Side-chain changes in a minibinder against a RelE/ParE family toxin

The starting design is an 80-residue minibinder that lays its first and fourth helices against a largely helical face of its target, a RelE/ParE family toxin from a type II toxin-antitoxin system of Asticcacaulis. All structures and outcomes here are computed, and each verdict rests on a modelled interface rather than an experiment.

Target sequence: MHDIRIGPAAQADVEAVCRWYDSEHPEAVQLWLEAFDRALTSIRKHPQRYVLIAENIRRIKLRRHSYTLYYRFSENEIEVLGVFHDRQSPDRWQSRFRE

Starting design: DSSSRSFLRLIRLYRAADRVLDNGDAAAEAAAEELDDDADDGDGGFVSFSDMRERFRGASARERRRYFLKQLRRIRRRAR

Co-folded model of the target and the binder:
Amino acid sequence: MHDIRIGPAAQADVEAVCRWYDSEHPEAVQLWLEAFDRALTSIRKHPQRYVLIAENIRRIKLRRHSYTLYYRFSENEIEVLGVFHDRQSPDRWQSRFRE
Amino acid sequence: DSSSRSFLRLIRLYRAADRVLDNGDAAAEAAAEELDDDADDGDGGFVSFSDMRERFRGASARERRRYFLKQLRRIRRRAR
């Protein structure tokens, strides 16, 4: 399996989602984290299976949630770029591709 | 990359701890103890399964969740 890197910006995405659920639907925090972890397991096992949206950048939808995880796969390394709600503006996640 | 490891490990420990403390899930307990045994980050290891288990003896699900969120922020803050 490939190591996963998740930098401060992507970590902040996850924290923000969890804090939002904590305030709105606290029981969903664990459910969302399960979907997030399943997505990570999936990209570790099959990093090239999911939709390619740019040269080495791909996306995977979180199961049963309206969130999408964006990642880069290059040189056998996986970098989580961010996690965004499906209704968020593309500008938000596109800025993460520019390094 | 100790920040990525700490972040992902914290998430898995929190998920496992919740199942152990709420449901007595023996498989979750064994998996969480393996995460502790595999951890070798002595100075960056804020959270272990045994720390969470001890801290949350008698704690509500809300208390566990708020502690988890606090630790997430601490890891990110150290990564900058």
């Amino acid at each position: 399996m490939h190591d996963i890197r998740i930098g401060p910006a992507a970590q902040a995405d996850v924290e923000a989602v969890c804090r939002w659920y904590d305030s709105e639907h606290p029981e969903a925090v664990q459910l969302w984290l399960e979907a997030f972890d399943r997505a990570l397991t999936s990209i570790r096992k099959h990093p090239q299976r999911y939709v390619l949206i740019a040269e080495n950048i791909r996306r995977i939808k979180l199961r049963r949630h309206s969130y999408t995880l964006y990642y880069r796969f290059s040189e056998n390394e996986i970098e989580v770029l961010g996690v965004f709600h499906d209704r968020q503006s593309p500008d938000r996640w596109q800025s993460r591709f520019r390094e | 990359d100790s920040s990525s490891r700490s972040f992902l490990r914290l998430i898995r420990l929190y998920r496992a701890a919740d199942r152990v403390l709420d449901n007595g899930d023996a498989a979750a307990e064994a998996a969480a103890e393996e995460l502790d045994d595999d951890a070798d980050d002595g100075d960056g290891g804020f959270v272990s399964f045994s720390d969470m288990r001890e801290r949350f003896r008698g704690a509500s699900a809300r208390e566990r969740r708020r502690y988890f969120l606090k630790q997430l922020r601490r890891i990110r803050r150290r990564a900058r």

On the binder's helix 1, Phe7, Leu8, Ile11 and Tyr14 cover a hydrophobic strip that includes target Ile4, Ile6, Val14, Leu33 and Phe36, while Arg12 and Arg15 pair with target Asp37. On helix 4, Arg65 forms a salt bridge with target Asp22, Arg73 and Arg76 do so with target Glu15, and Leu69 and Leu72 lie against the same target helix. Each trial alters the template, meaning the best design so far, and is compared with it. Residues belong to the binder unless marked as the target's.

1. R12S with R65M gives a poorer predicted binder. Ser12 gives up the salt bridge to target Asp37 and finds no other partner. Met65 still lies against target Asp22 and Val29, but loses the charge pairing with Asp22 and the contact with target Pro26, and nearby Leu69 also loosens. Removing charge complementarity may be the cost, although the shares of the two helices cannot be separated.

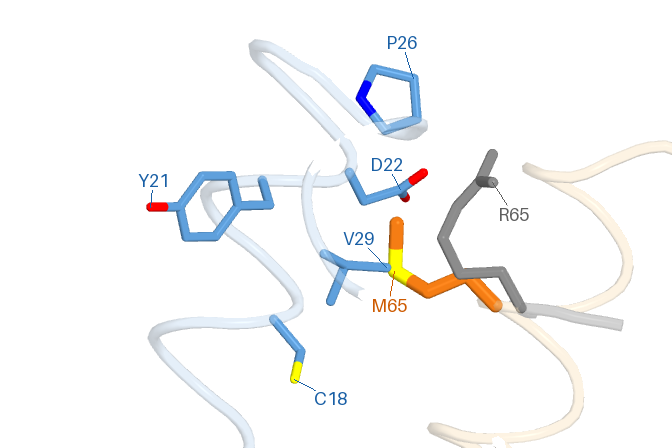
R65M beside target Asp22, Pro26 and Val29, with the old side chain in gray, the new one in orange and target residues in blue. These views use one predicted model apiece and draw its polar contacts as dashes; the text counts only contacts that most of the models share.

2. D18V with R80Q raises predicted affinity, and this design becomes the template. In helix 1, Asp18 hydrogen-bonds to target Gln30 and rests against it; Val18 keeps only the packing. Position 80, in the terminal loop, stays clear of the target with either residue. A small nonpolar group may be cheaper to bury beside the glutamine than a carboxylate, but the contacts show no obvious gain and neither change is tested alone.

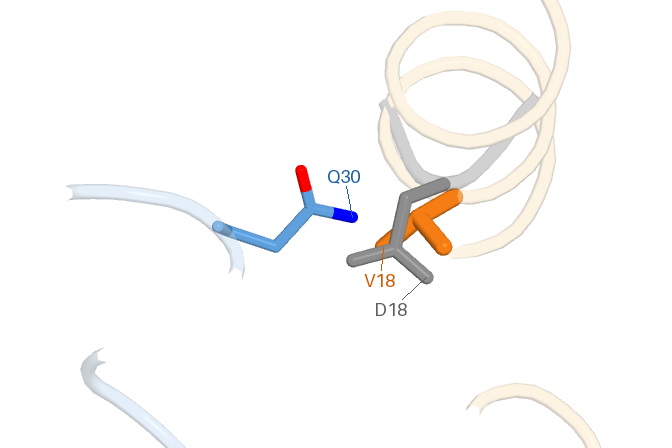
D18V next to target Gln30.

3. L72R with R76S is predicted to bind much worse. Arg72 adds a salt bridge to target Glu15, which Leu72 simply leans on. Ser76, however, is too short to replace an arginine that both pairs with Glu15 and stretches across target Pro8, Gln11 and Ala12. Supplying the charge from another position on helix 4 apparently does not make up for the original arrangement.

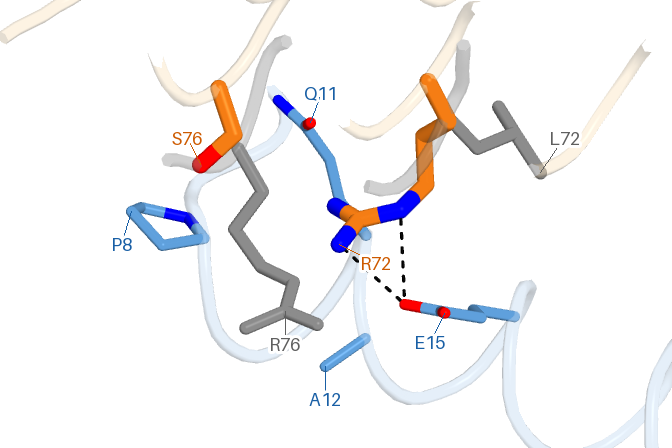
L72R and R76S with target Pro8, Gln11, Ala12 and Glu15.

4. R19I with R73I lowers predicted affinity. The binder's Arg19, in helix 1, forms a salt bridge with target Glu34, whereas Ile19 only grazes target Gln30. Ile73 stays against target Glu15 without pairing with it. Lost electrostatic attraction may outweigh the benefit of removing a positive charge near the target's Arg19, though either position could be responsible.

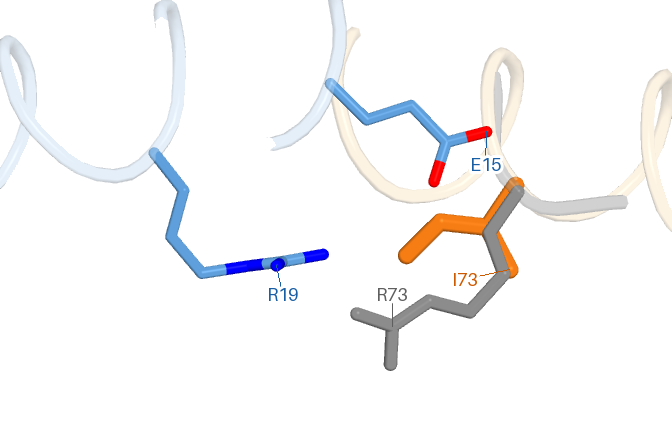
R73I near target Glu15 and Arg19.

5. R5Q with L8Y is predicted to be neutral, so the template stays. Position 5 has no lasting contact before or after. Leu8 sits on target Ile4 and Ile6, while the longer Tyr8 turns toward target Leu40 and Arg44 and hydrogen-bonds to target Asp37. One set of contacts seems to substitute for the other.

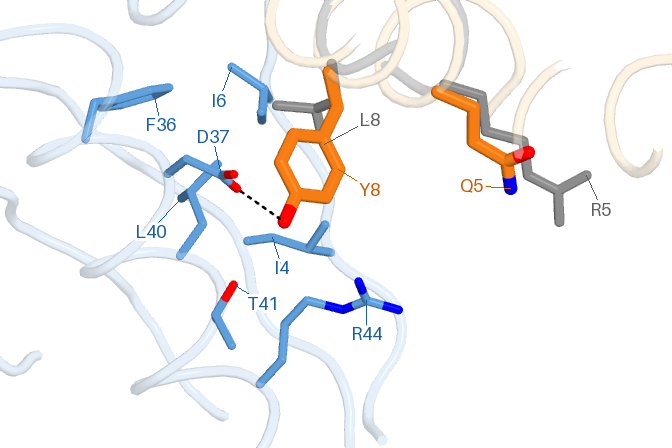
L8Y and R5Q with target Ile4, Ile6, Asp37, Leu40 and Arg44.

6. Predicted affinity is lower with I11V and L69Q. Ile11 reaches target Leu33 and Phe36, but valine, one carbon smaller, only brushes Leu33. Leu69 spans target Cys18, Arg19 and Asp22; Gln69 retains just Cys18, with a hydrogen bond to its backbone. Both helices give up hydrophobic coverage, which plausibly explains the decline.

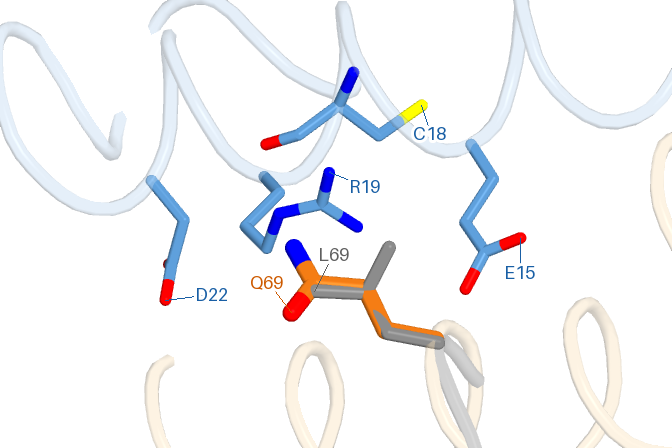
L69Q facing target Cys18, Arg19 and Asp22.

7. The pair S4I and R73Q is predicted to be deleterious. Ser4, early in helix 1, hydrogen-bonds to the backbone of target Ile6. Ile4 has no hydroxyl for this and keeps only the contact with target Arg5. Gln73 loses the salt bridge to target Glu15 and hardly reaches that residue. Either missing polar interaction could contribute.

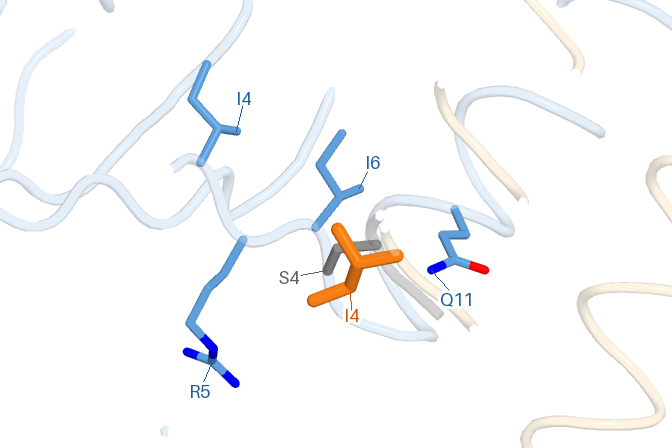
S4I beside target Arg5 and Ile6.

8. Y14Q with I75L is predicted to bind worse. The Tyr14 ring lies across target Gln30 and Leu33, which glutamine scarcely reaches, and Ile11 also loses touch with target Phe36. Position 75, in helix 4, only skims target Gln11 with either side chain. The missing aromatic surface is therefore the likelier cause.

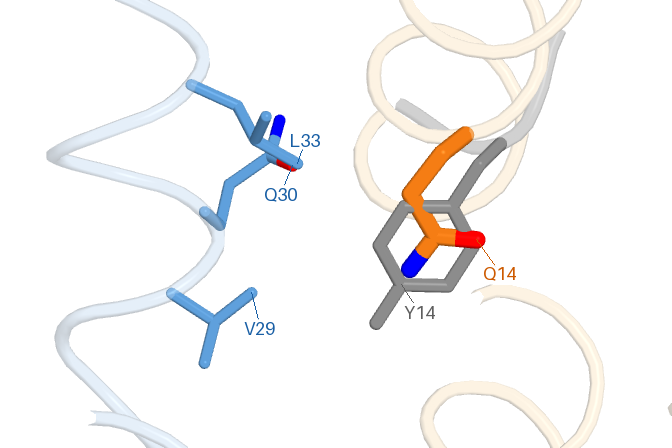
Y14Q with target Val29, Gln30 and Leu33.

9. F7W with R73L leaves predicted affinity about the same, and neither change is kept. Trp7 preserves the contacts of phenylalanine with target Ile6, Gln11 and Val14, extends to target Phe36 and hydrogen-bonds to target Glu15. Meanwhile, Leu73 forfeits its salt bridge to Glu15, Ile11 leaves target Phe36, and Ser3 loses its hydrogen bond to target Gln11. Gains and losses may cancel, or the Arg73 bridge may matter little.

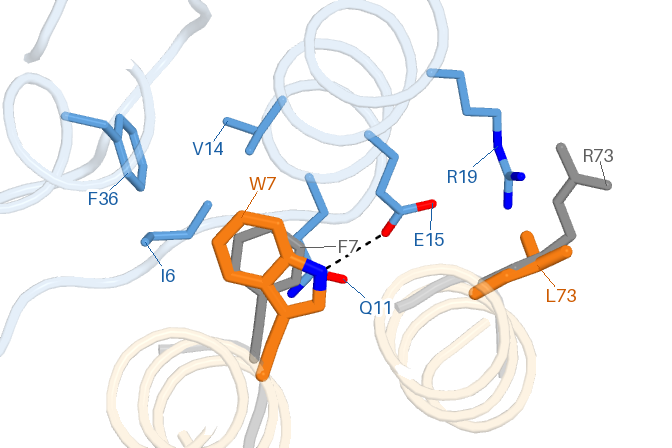
F7W and R73L among target Ile6, Gln11, Val14, Glu15 and Phe36.

10. L72Y with I75L yields a far poorer predicted binder. Tyr72 keeps the leucine's contact with target Glu15, adds target Val14 and hydrogen-bonds to the backbone of target Gln11, while Leu75 drifts out of contact. Elsewhere, Leu8 leaves target Ile4, Arg76 leaves target Pro8, and Leu69 loses a backbone hydrogen bond to target Arg19. The bulky ring may disturb how the binder sits, but the contacts do not explain so large a decline.

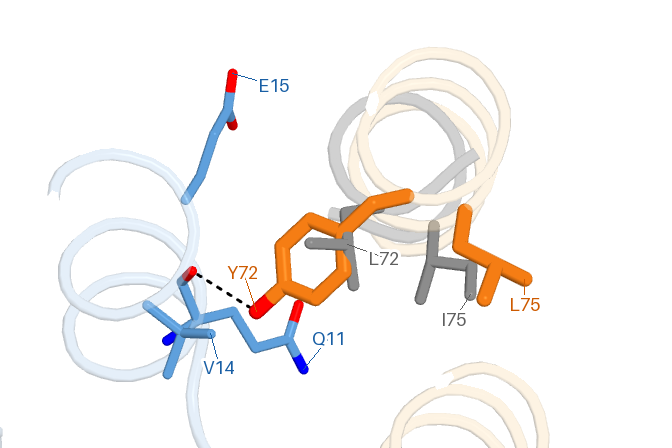
L72Y and I75L near target Gln11, Val14 and Glu15.

11. Predicted affinity falls sharply with L69W and R76F. Despite its size, Trp69 touches only target Cys18, losing target Arg19 and Asp22. Phe76 rests on target Gln11 and Glu15, but cannot form the salt bridge and misses target Pro8 and Ala12. Rigid aromatic groups seem to follow this polar surface less well than the aliphatic and charged chains they replace.

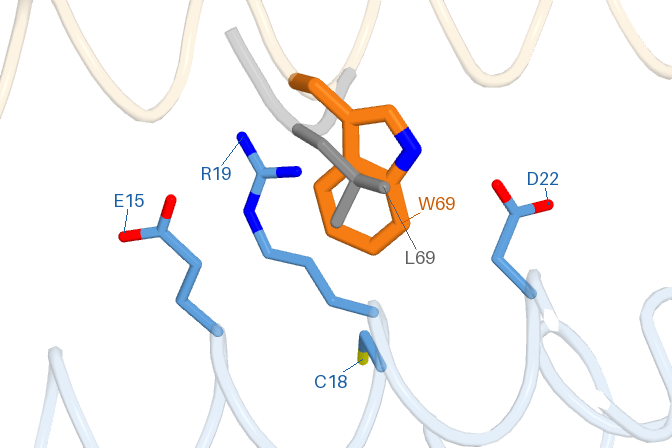
L69W with target Cys18, Arg19 and Asp22.

12. F7Y with R76E is predicted to be strongly deleterious. Tyr7 gains a hydrogen bond to the backbone of target Gln11 but lets go of target Ile6. Glu76 still contacts target Gln11 and Ala12, yet puts a negative charge beside target Glu15, turning attraction into likely repulsion. Together with trials 3 and 11, this points to a need for Arg76, although each replacement has a companion change.

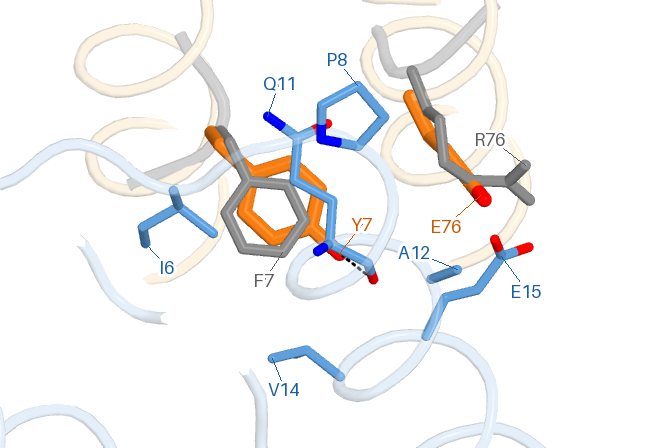
R76E and F7Y with target Ile6, Gln11, Ala12 and Glu15.

13. R12Y with R15M gives a better predicted binder, and both changes enter the template. Both arginines surrender their salt bridges to target Asp37, which Tyr12 only grazes. Met15 keeps the contacts with target Leu33 and Glu34, also lies against target Gln30 and Asp37, and makes a backbone hydrogen bond to Gln30. Broader packing by a flexible nonpolar chain, and relief of the repulsion between Arg12 and target Arg44, could both help. The result also shifts suspicion in trial 1 toward R65M.

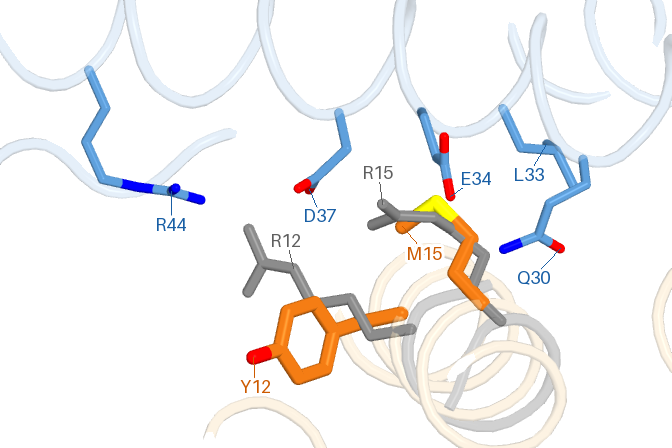
R15M and R12Y with target Gln30, Leu33, Glu34, Asp37 and Arg44.

14. S2A with F7W makes little difference to predicted binding, and the template is retained. Position 2 remains out of contact. Trp7 again adds target Phe36 and a hydrogen bond to target Glu15, but Ser3 loses target Gln11 and Ile11 loses target Leu33. The larger ring appears to gain at its neighbours' expense.

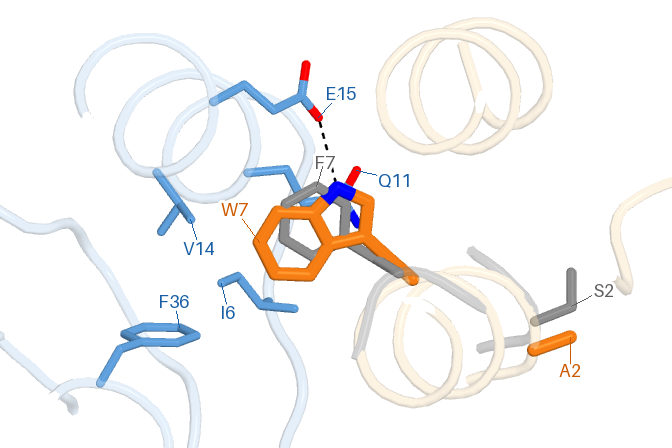
F7W and S2A with target Ile6, Gln11, Val14, Glu15 and Phe36.

15. Y12R with R73E is predicted to bind about as well as the template, which stays in place. Arg12 recovers its salt bridge to target Asp37, along with its proximity to target Arg44. Glu73 switches partners, pairing with target Arg19 while sitting unfavourably near target Glu15. Flanked by opposite charges, position 73 may accept either sign. The tolerance of Arg12 hints that Met15 matters more in trial 13, though R73E clouds the comparison.

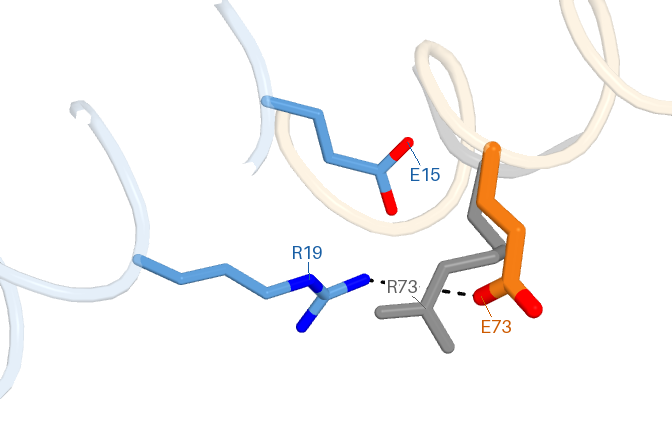
R73E between target Glu15 and Arg19.

16. R65I with L72N results in lower predicted affinity. Ile65 preserves the packing against target Asp22, Pro26 and Val29, but not the salt bridge. Asn72 exchanges nonpolar contact with target Glu15 for a hydrogen bond. Ile11 and Phe68 also lose target Leu33, and Leu69 loses target Cys18. Both the missing charge and the looser hydrophobic packing are plausible causes.

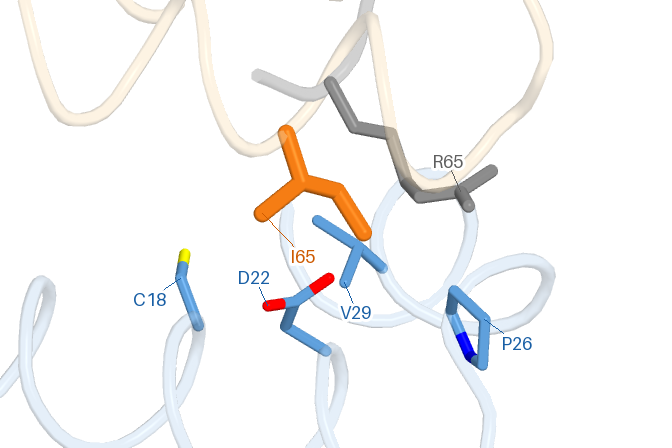
R65I against target Asp22, Pro26 and Val29.

The best design comes from trial 13 and carries R12Y, R15M, D18V and R80Q. It is predicted to bind far better than the starting design, and its interface is modelled with confidence.

Final design: DSSSRSFLRLIYLYMAAVRVLDNGDAAAEAAAEELDDDADDGDGGFVSFSDMRERFRGASARERRRYFLKQLRRIRRRAQ

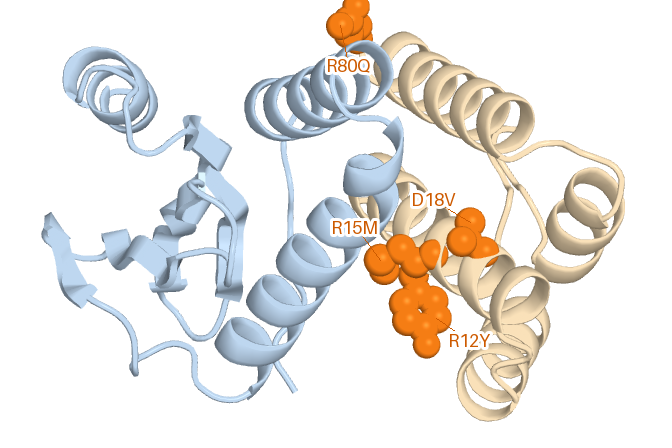
The final complex, with the target in pale blue, the binder in pale orange and side chains that differ from the start as orange spheres.

Because the changes come in pairs, preferences at single positions remain inferences. Along helix 1, the predictions favor continuous nonpolar coverage: phenylalanine or tryptophan at position 7 over target Ile6 and Val14, leucine or tyrosine at 8, Ile11 and Tyr14 on target Leu33, and Met15 and Val18 by target Gln30. Shrinking positions 11 or 14 accompanies poorer predictions. Ser4, bonded to the target backbone, and the binder's Arg19, paired with target Glu34, appear worth keeping, whereas salt bridges to target Asp37 seem dispensable.

Along helix 4, the predictions favor long, positive side chains at positions 65 and 76, facing target Asp22 and Glu15, with leucines at 69 and 72 between them. Position 73 looks more tolerant. The changes to avoid are replacing Arg76, removing the charge at 65, and putting polar or bulky aromatic residues in place of those leucines, even when they offer a new hydrogen bond or salt bridge.